Researcher: The target is UPF0102 protein AXF11_02725: MGKLRNNREIGFKYEEIAKKYLILRGLTYVESNFSSRYGEIDLIFKDVKNGEMLVFVEVKYRKNDFFGKAIEMVTKEKQNKILATSQVYILKNKWNSGIRYDIIGIDSFSNNIRWIKNAF

The starting binder is a nanobody: QLQLVESGGGLVQAGGSLRLSCTASGSALGMGWFRQGPGKEREFVAYIINIQGGPYYADSVKGRFTISRDNAKNTLYLQMNSLKSEDTAVYYCAAISNGKYYEMVWGKGTRVTVSS

In silico complex, binder last:
């Protein structure tokens, strides 16, 4: 149905916007939408500039957000799901270097993007 | 800084059992065991995610090894049963620190030798 497809397509649109934004800012794309029984992670990147860091990215978007509260957009419950899911990824991929959790906030009204590094 | 201290390694006959311990000086997102056999790369053995509880095992140890945690003592255990010569390795405790920096932290290791 068009409405269901539009909701998923809207989420995909903002994930693609965040992905391109982060690539332009020098992160190396790894994959999208990694899932575990605990939850899912929107985007995974590497940051190679300051040693090799694995970067787990949560993408948030909402109307009429002024961008001052991007970290408040990710609840403690969601943070815990991301933390658990990232450990599954780390084990599967035998990662043993630095790890970081970032938030990309997108104001759907203005299309302004805020990148919060080490958000949690 | 998070510190990990392993104990419990030793010499054991094939088919025997051994229990490893790892005490952590602080909290972690998760803790687990890795091992490195002679001439081999370090490999995953077992892991517990601190906030979700469920254990993960490498296929090679499923059904023989059991990982557990005593939260009150910040101590991780690995019960190793039905040991085989290929289990001979240095066993390392590992954890992901949950402070300002997220990083994998390693203990010094404890040697397990399985003789035939």
């Amino acid at each position: 149905m068009g409405k269901l497809r539009n909701n998923r397509e809207i989420g995909f649109k903002y994930e693609e916007i965040a992905k391109k934004y982060l690539i332009l800012r020098g992160l190396t794309y790894v994959e999208s939408n990694f899932s575990s029984r605990y939850g899912e992670i929107d985007l995974i990147f590497k940051d190679v500039k300051n040693g090799e860091m694995l970067v787990f990215v949560e993408v948030k978007y909402r109307k009429n957000d002024f961008f001052g509260k991007a970290i408040e957009m990710v609840t403690k419950e969601k943070q815990n799901k991301i933390l658990a899911t990232s450990q599954v990824y780390i084990l599967k991929n035998k990662w043993n270097s630095g790890i970081r959790y970032d938030i990309i906030g997108i104001d759907s009204f203005s299309n302004n993007i805020r990148w919060i590094k080490n958000a949690f | 800084q998070l510190q990990l201290v392993e104990s419990g390694g030793g010499l054991v006959q094939a088919g025997g059992s051994l229990r490893l311990s790892c005490t952590a000086s602080g909290s972690a997102l998760g803790m687990g065991w890795f091992r490195q056999g002679p001439g081999k790369e370090r490999e995953f053995v077992a892991y517990i995610i601190n906030i979700q509880g469920g254990p993960y095992y490498a296929d090679s140890v499923k059904g023989r090894f059991t990982i557990s945690r005593d939260n009150a003592k910040n101590t991780l255990y690995l019960q190793m049963n039905s040991l085989k010569s290929e289990d001979t390795a240095v066993y390392y405790c590992a954890a992901i620190s949950n402070g300002k920096y997220y990083e994998m932290v390693w203990g010094k290791g404890t040697r397990v030798t399985v003789s035939s």

Where do they meet?

Modeller: Every structure and binding outcome here is computed rather than measured. Numbering runs sequentially along each chain, without an antibody scheme. The binder covers a helical face of the target bearing Asn80, Leu83, Ala84, Gln87, Val88 and Leu91. It also reaches the target's strand residues Ile99 and Tyr101, and loop residues Tyr38 and Phe120.

Researcher: Binder Tyr102 pairs backbones with target Ile99, hydrogen-bonds to the Phe120 backbone, and rests against Ile99, Tyr101 and Phe120. How do you rate tyrosine 102 to isoleucine?

Modeller: Harmful, by prediction. The variant has no reliable pose, so its contacts are unknown. Isoleucine branches close to the backbone and may fit poorly where the chains pair.

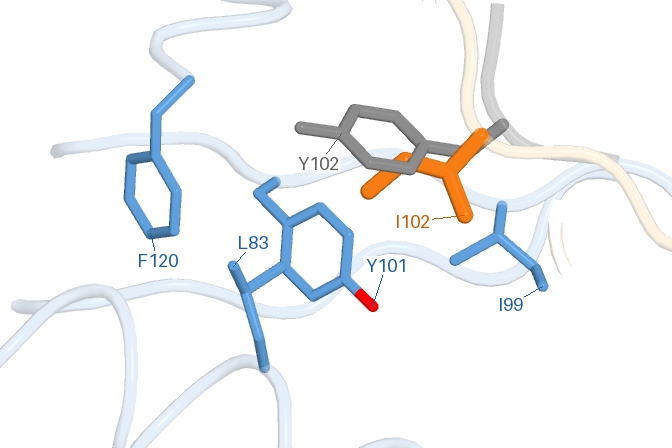
Tyrosine 102 (gray) to isoleucine (orange), overlaid on the template's pose, with target Leu83, Ile99, Tyr101 and Phe120 in blue. Dashes in these pictures mark polar contacts in a single prediction; a bond that most other predictions lack is treated as absent in the text.

Researcher: Binder Tyr47 hydrogen-bonds to target Gln87 and lies against Gln87 and Leu91. Does tyrosine 47 to leucine cost us anything?

Modeller: Yes, predicted binding falls, and no dependable pose emerges. Leucine remains hydrophobic but cannot supply the side-chain hydrogen bond, which may explain the loss.

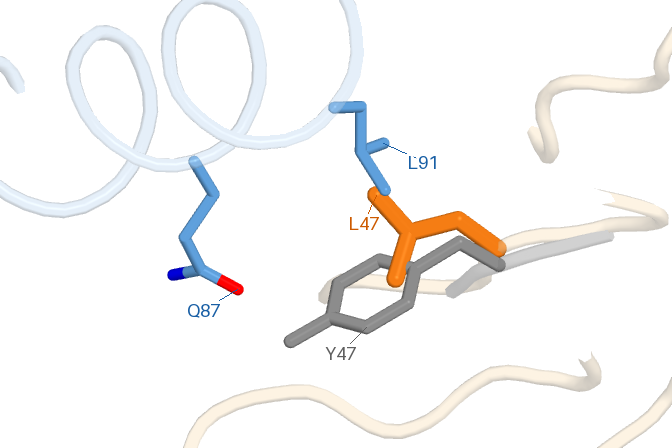
Tyrosine 47 to leucine, overlaid on the template's pose beside target Gln87 and Leu91.

Researcher: Back at the binder residue facing target Ile99, Tyr101 and Phe120, would tyrosine 102 to lysine make the binder better?

Modeller: Probably, yes, and by a large predicted margin. Lysine keeps both hydrogen bonds and the contact with target Tyr101, giving up the other packing. Binder Lys100 also gains a backbone hydrogen bond to target Asn118. A slender, flexible side chain may let this segment settle better. This variant becomes the template for the next substitution.

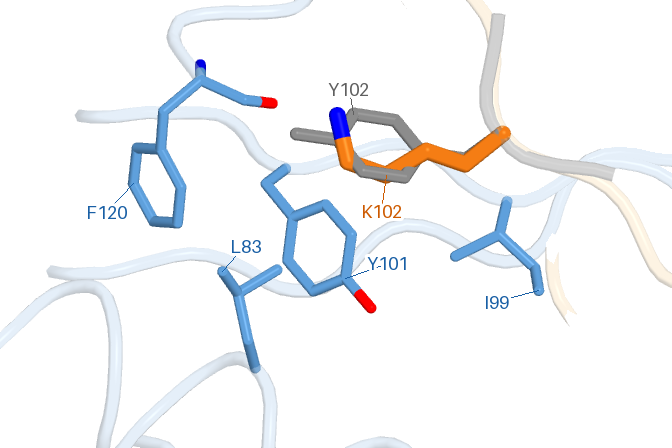
Tyrosine 102 to lysine, with target Leu83, Ile99, Tyr101 and Phe120.

Researcher: Binder Ile49 sits against target Tyr38, Ala84 and Gln87. Is isoleucine 49 to histidine beneficial, detrimental or neutral?

Modeller: Strongly detrimental in the prediction, with no trustworthy placement. A polar ring probably suits the surface around target Ala84 less well than a compact hydrocarbon does.

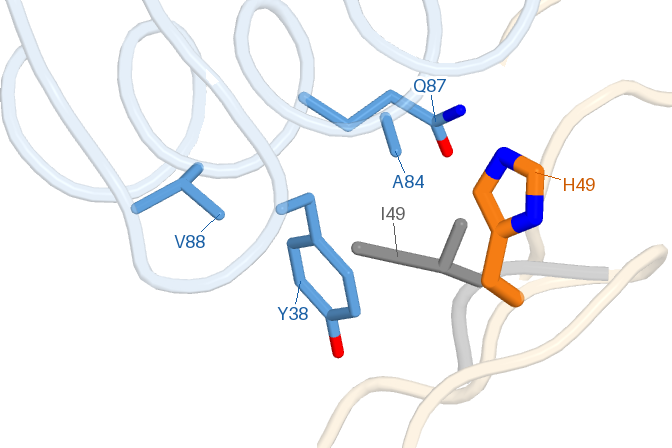
Isoleucine 49 to histidine, overlaid on the template's pose near target Tyr38, Ala84, Gln87 and Val88.

Researcher: Binder Glu103 only grazes target Ser97 and Ile99. What happens with glutamate 103 to aspartate?

Modeller: Predicted binding stays level. Aspartate brushes target Ser97 and Gly98, so shortening this peripheral acid seems to matter little. The template keeps glutamate.

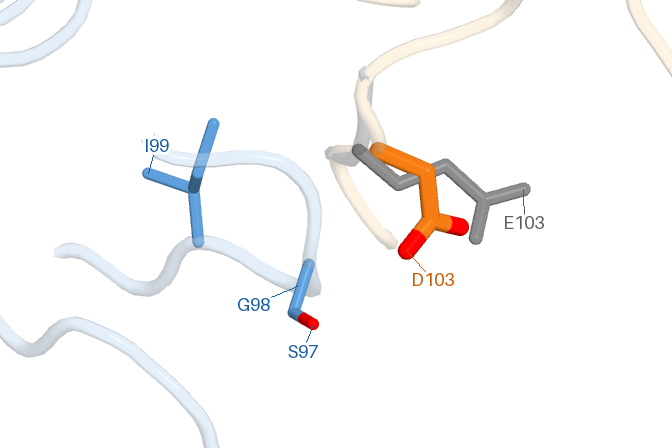
Glutamate 103 to aspartate, with target Ser97, Gly98 and Ile99.

Researcher: Binder Lys102 bonds to the backbones of target Ile99 and Phe120 and touches Tyr101. Rate lysine 102 to proline.

Modeller: Most likely very harmful; the prediction offers no convincing pose. Proline lacks a backbone amide hydrogen and restricts the chain's shape, either of which could disrupt pairing with the target strand.

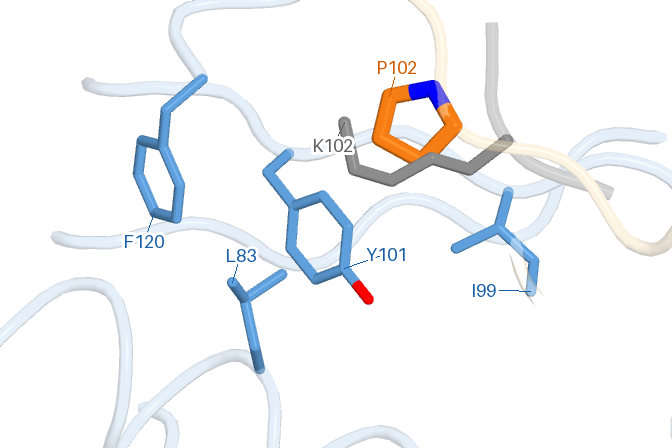
Lysine 102 to proline, with target Leu83, Ile99, Tyr101 and Phe120.

Researcher: Binder Tyr56 leans on target Tyr38 and Val88. Does tyrosine 56 to alanine cost anything?

Modeller: Yes, much of the predicted binding is lost, and the pose becomes uncertain. A methyl group presumably cannot span the two target side chains as the ring does.

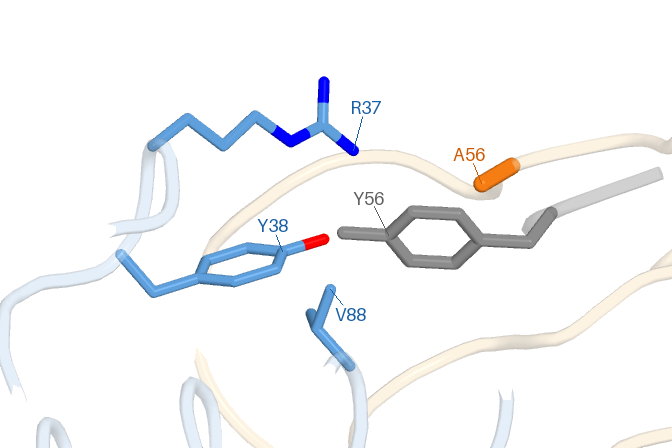
Tyrosine 56 to alanine, with target Arg37, Tyr38 and Val88.

Researcher: Binder Leu29 meets target Leu83, while its backbone hydrogen-bonds to Gln87. Would leucine 29 to asparagine improve the binder?

Modeller: Probably not; it is predicted to be far worse and cannot be placed reliably. A polar amide is likely a poor partner for the target's leucine.

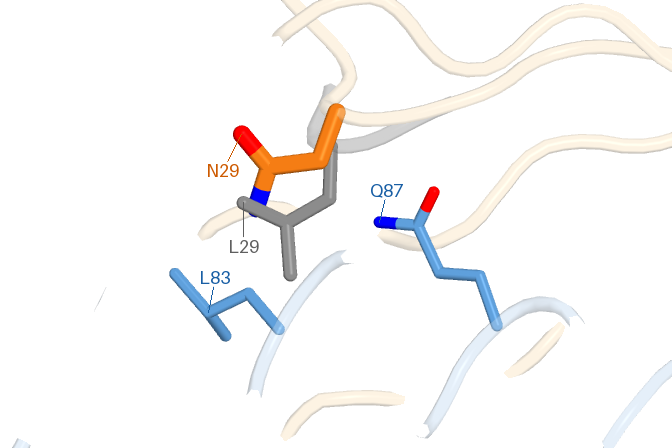
Leucine 29 to asparagine, with target Leu83 and Gln87.

Researcher: At that same contact with target Leu83 and Gln87, which label fits leucine 29 to serine: beneficial, detrimental or neutral?

Modeller: Detrimental, with a large computed loss and no settled pose. Serine has the same backbone groups, which suggests that the hydrophobic side chain is what goes missing.

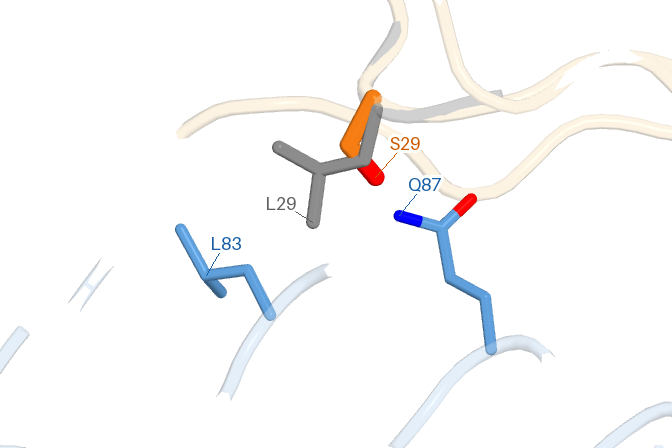
Leucine 29 to serine, overlaid on the template's pose beside target Leu83 and Gln87.

Researcher: In the Lys102 template, binder Tyr47 still bonds to target Gln87 and touches Leu91. What happens with tyrosine 47 to leucine here?

Modeller: Predicted binding deteriorates again, though this trial yields a pose. Leucine contacts target Ala84 and Gln87 without the hydrogen bond, and neither it nor binder Phe44 now covers target Leu91. Binder Lys102 and Met104 gain packing against target Ile99 and Ile90 respectively, apparently too little to compensate.

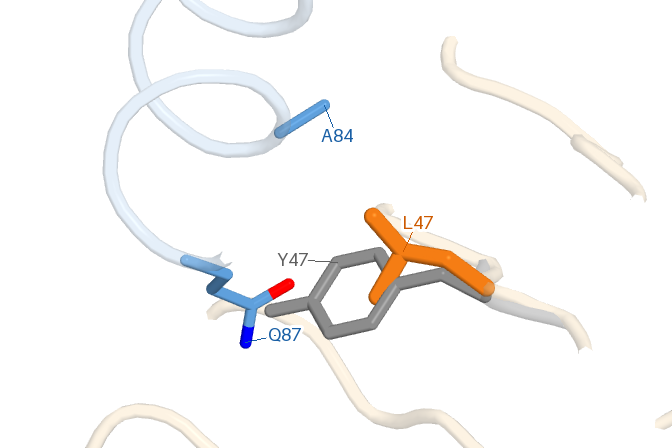
Tyrosine 47 to leucine, with the template overlaid on the new pose near target Ala84 and Gln87.

Researcher: Binder Gln52 now hardly reaches target Tyr38. How do you rate glutamine 52 to tyrosine?

Modeller: Beneficial, according to the prediction. Tyrosine lies against target Tyr38, Asn80 and Ala84, so its broad ring probably fills space between the loop and the helix. Tyr52 joins Lys102 in the template.

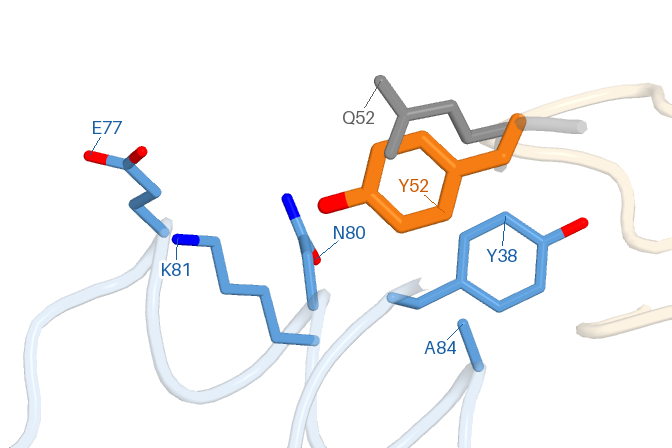
Glutamine 52 to tyrosine, with target Tyr38, Glu77, Asn80, Lys81 and Ala84.

Researcher: Binder Tyr47 retains its contacts with target Gln87 and Leu91. Is there a cost to tyrosine 47 to aspartate?

Modeller: Yes, a large loss of modelled binding, with no credible pose. Aspartate can accept hydrogen bonds, but it is probably too short, and it would bring a charge near target Leu91.

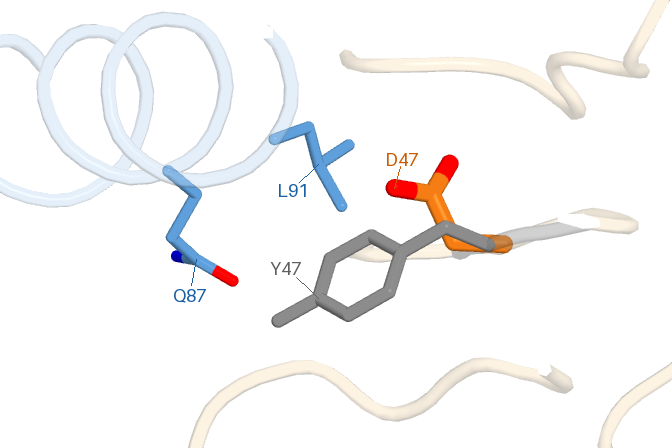
Tyrosine 47 to aspartate, overlaid on the template's pose beside target Gln87 and Leu91.

Researcher: Would tyrosine 47 to glycine, facing those same target residues, make the binder better?

Modeller: Probably not; the prediction is far worse and the placement unresolved. Removing the side chain likely sacrifices both the packing and the hydrogen bond, and may loosen the nanobody's framework.

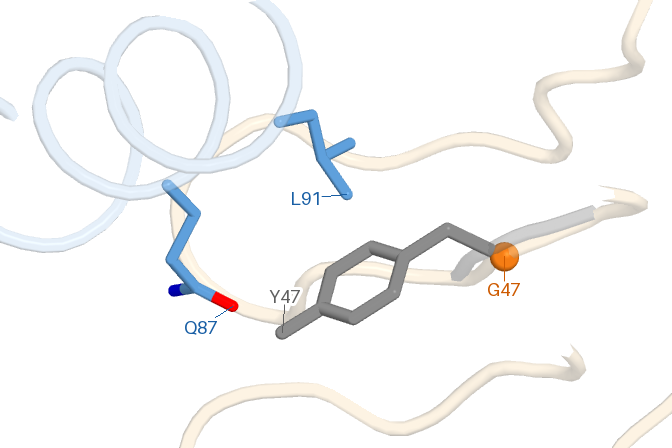
Tyrosine 47 to glycine, overlaid on the template's pose beside target Gln87 and Leu91.

Researcher: Binder Asn50 has no consistent contact with the target. Choose a label for asparagine 50 to threonine.

Modeller: Neutral, as computed. Threonine makes no lasting contact either, which probably explains the indifference. Asparagine stays in the template.

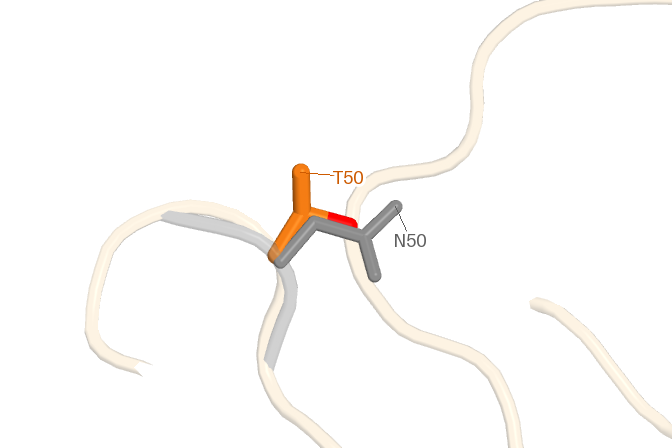
Asparagine 50 to threonine, with no target residue near enough to draw.

Researcher: Binder Ile96 nestles against target Gln87, Ile90 and Ile99. What happens when the binder carries isoleucine 96 to tyrosine?

Modeller: Binding is expected to stay level. Tyrosine keeps those contacts, reaches target Asn96, and hydrogen-bonds to the backbones of target Trp95 and Ser97. Binder Leu29, Ile51 and Tyr56 also gain packing on the helix. However, the hydrogen bonds from binder Leu29, Lys100 and Lys102 to target Gln87, Asn118 and Phe120, respectively, disappear. Gains and losses seem to cancel, and the template keeps isoleucine.

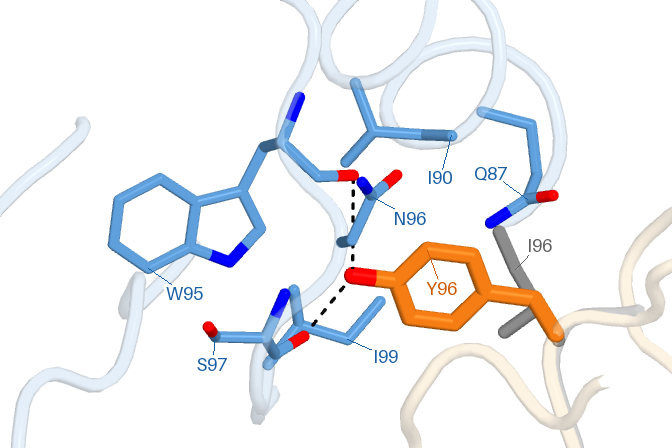
Isoleucine 96 to tyrosine, with target Gln87, Ile90, Trp95, Asn96, Ser97 and Ile99.

Researcher: In the template, binder Leu29 still touches target Leu83 and bonds to Gln87. Rate leucine 29 to phenylalanine.

Modeller: Very harmful, by prediction, leaving no reliable pose. Phenylalanine is hydrophobic but bulkier and flatter. Taken with asparagine and serine, it suggests that this spot selects for shape as well as nonpolar character.

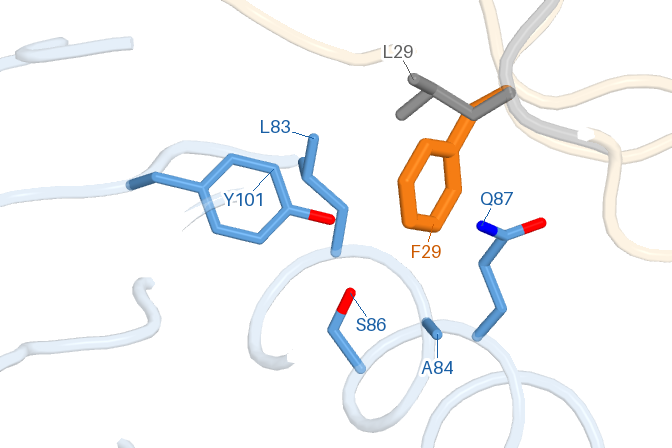
Leucine 29 to phenylalanine, overlaid on the template's pose near target Leu83, Ala84, Ser86, Gln87 and Tyr101.

Researcher: Binder Pro55 makes no sustained target contact. Does proline 55 to threonine cost us anything?

Modeller: No, it gains predicted binding. Threonine only skims target Arg37, so the contacts do not explain the gain. Replacing a rigid proline might help neighbouring binder residues settle. Thr55 is carried into the template.

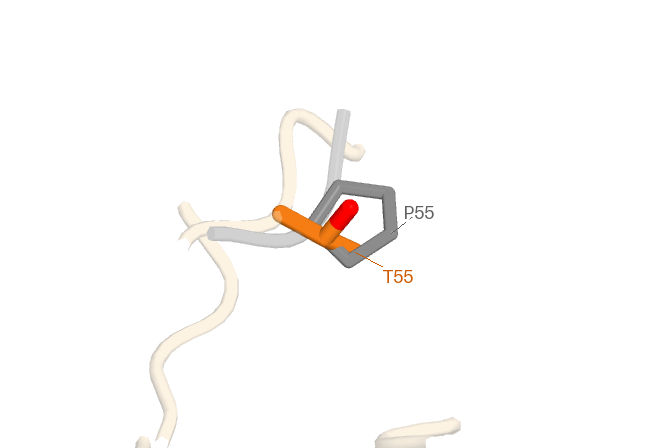
Proline 55 to threonine, with no target residue near enough to draw.

Researcher: Binder Lys102 still bonds to the backbones of target Ile99 and Phe120 and rests on Tyr101. Would lysine 102 to alanine make the binder better?

Modeller: Probably not; it looks worse in the prediction. Alanine keeps the backbone pairing and packs against target Ile99, but loses the Tyr101 contact and the Phe120 bond. Binder Ile96 also loses its packing against target Ile99. The pairing alone apparently cannot replace lysine's reach, so lysine stays.

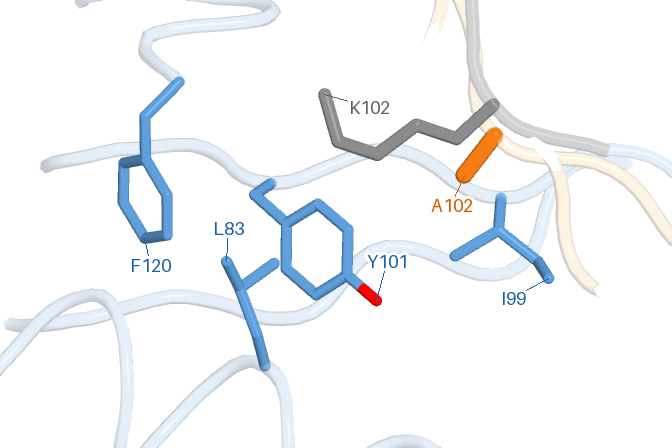
Lysine 102 to alanine, with target Leu83, Ile99, Tyr101 and Phe120.

Researcher: Which design ranks highest overall?

Modeller: The one combining tyrosine 102 to lysine, glutamine 52 to tyrosine and proline 55 to threonine. It is predicted to bind far better than the start, with a confidently modelled interface. Its sequence is: QLQLVESGGGLVQAGGSLRLSCTASGSALGMGWFRQGPGKEREFVAYIINIYGGTYYADSVKGRFTISRDNAKNTLYLQMNSLKSEDTAVYYCAAISNGKYKEMVWGKGTRVTVSS

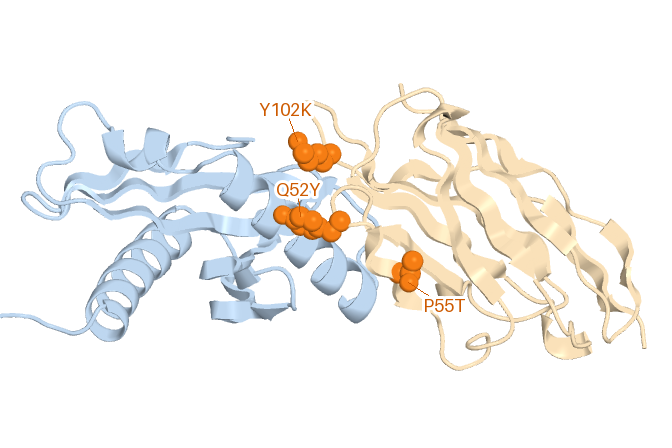
The whole final complex, with the target pale blue, the binder pale orange, and binder Tyr52, Thr55 and Lys102 as orange spheres.

Researcher: What does this target want from a binder?

Modeller: The predictions favor close packing along the helix, organised around target Gln87, which hydrogen-bonds to binder Tyr47 and the backbones of binder Leu29 and Gly30. Of the binder residues compared, they prefer tyrosine at 47, leucine at 29 and isoleucine at 49. They also favor aromatic rings at binder positions 52 and 56, near target Tyr38.

At the strand, they favor backbone pairing with target Ile99 and a long, flexible lysine at binder position 102 that reaches target Tyr101 and Phe120. Threonine is preferred to proline at binder position 55, for unclear reasons. Binder position 96 accepts isoleucine or tyrosine, and the conservative substitutions at 50 and 103 make little difference.

In the binder, the predictions argue against polar residues or phenylalanine at 29, losing the tyrosine at 47 or 56, histidine at 49, and proline, isoleucine or alanine at 102.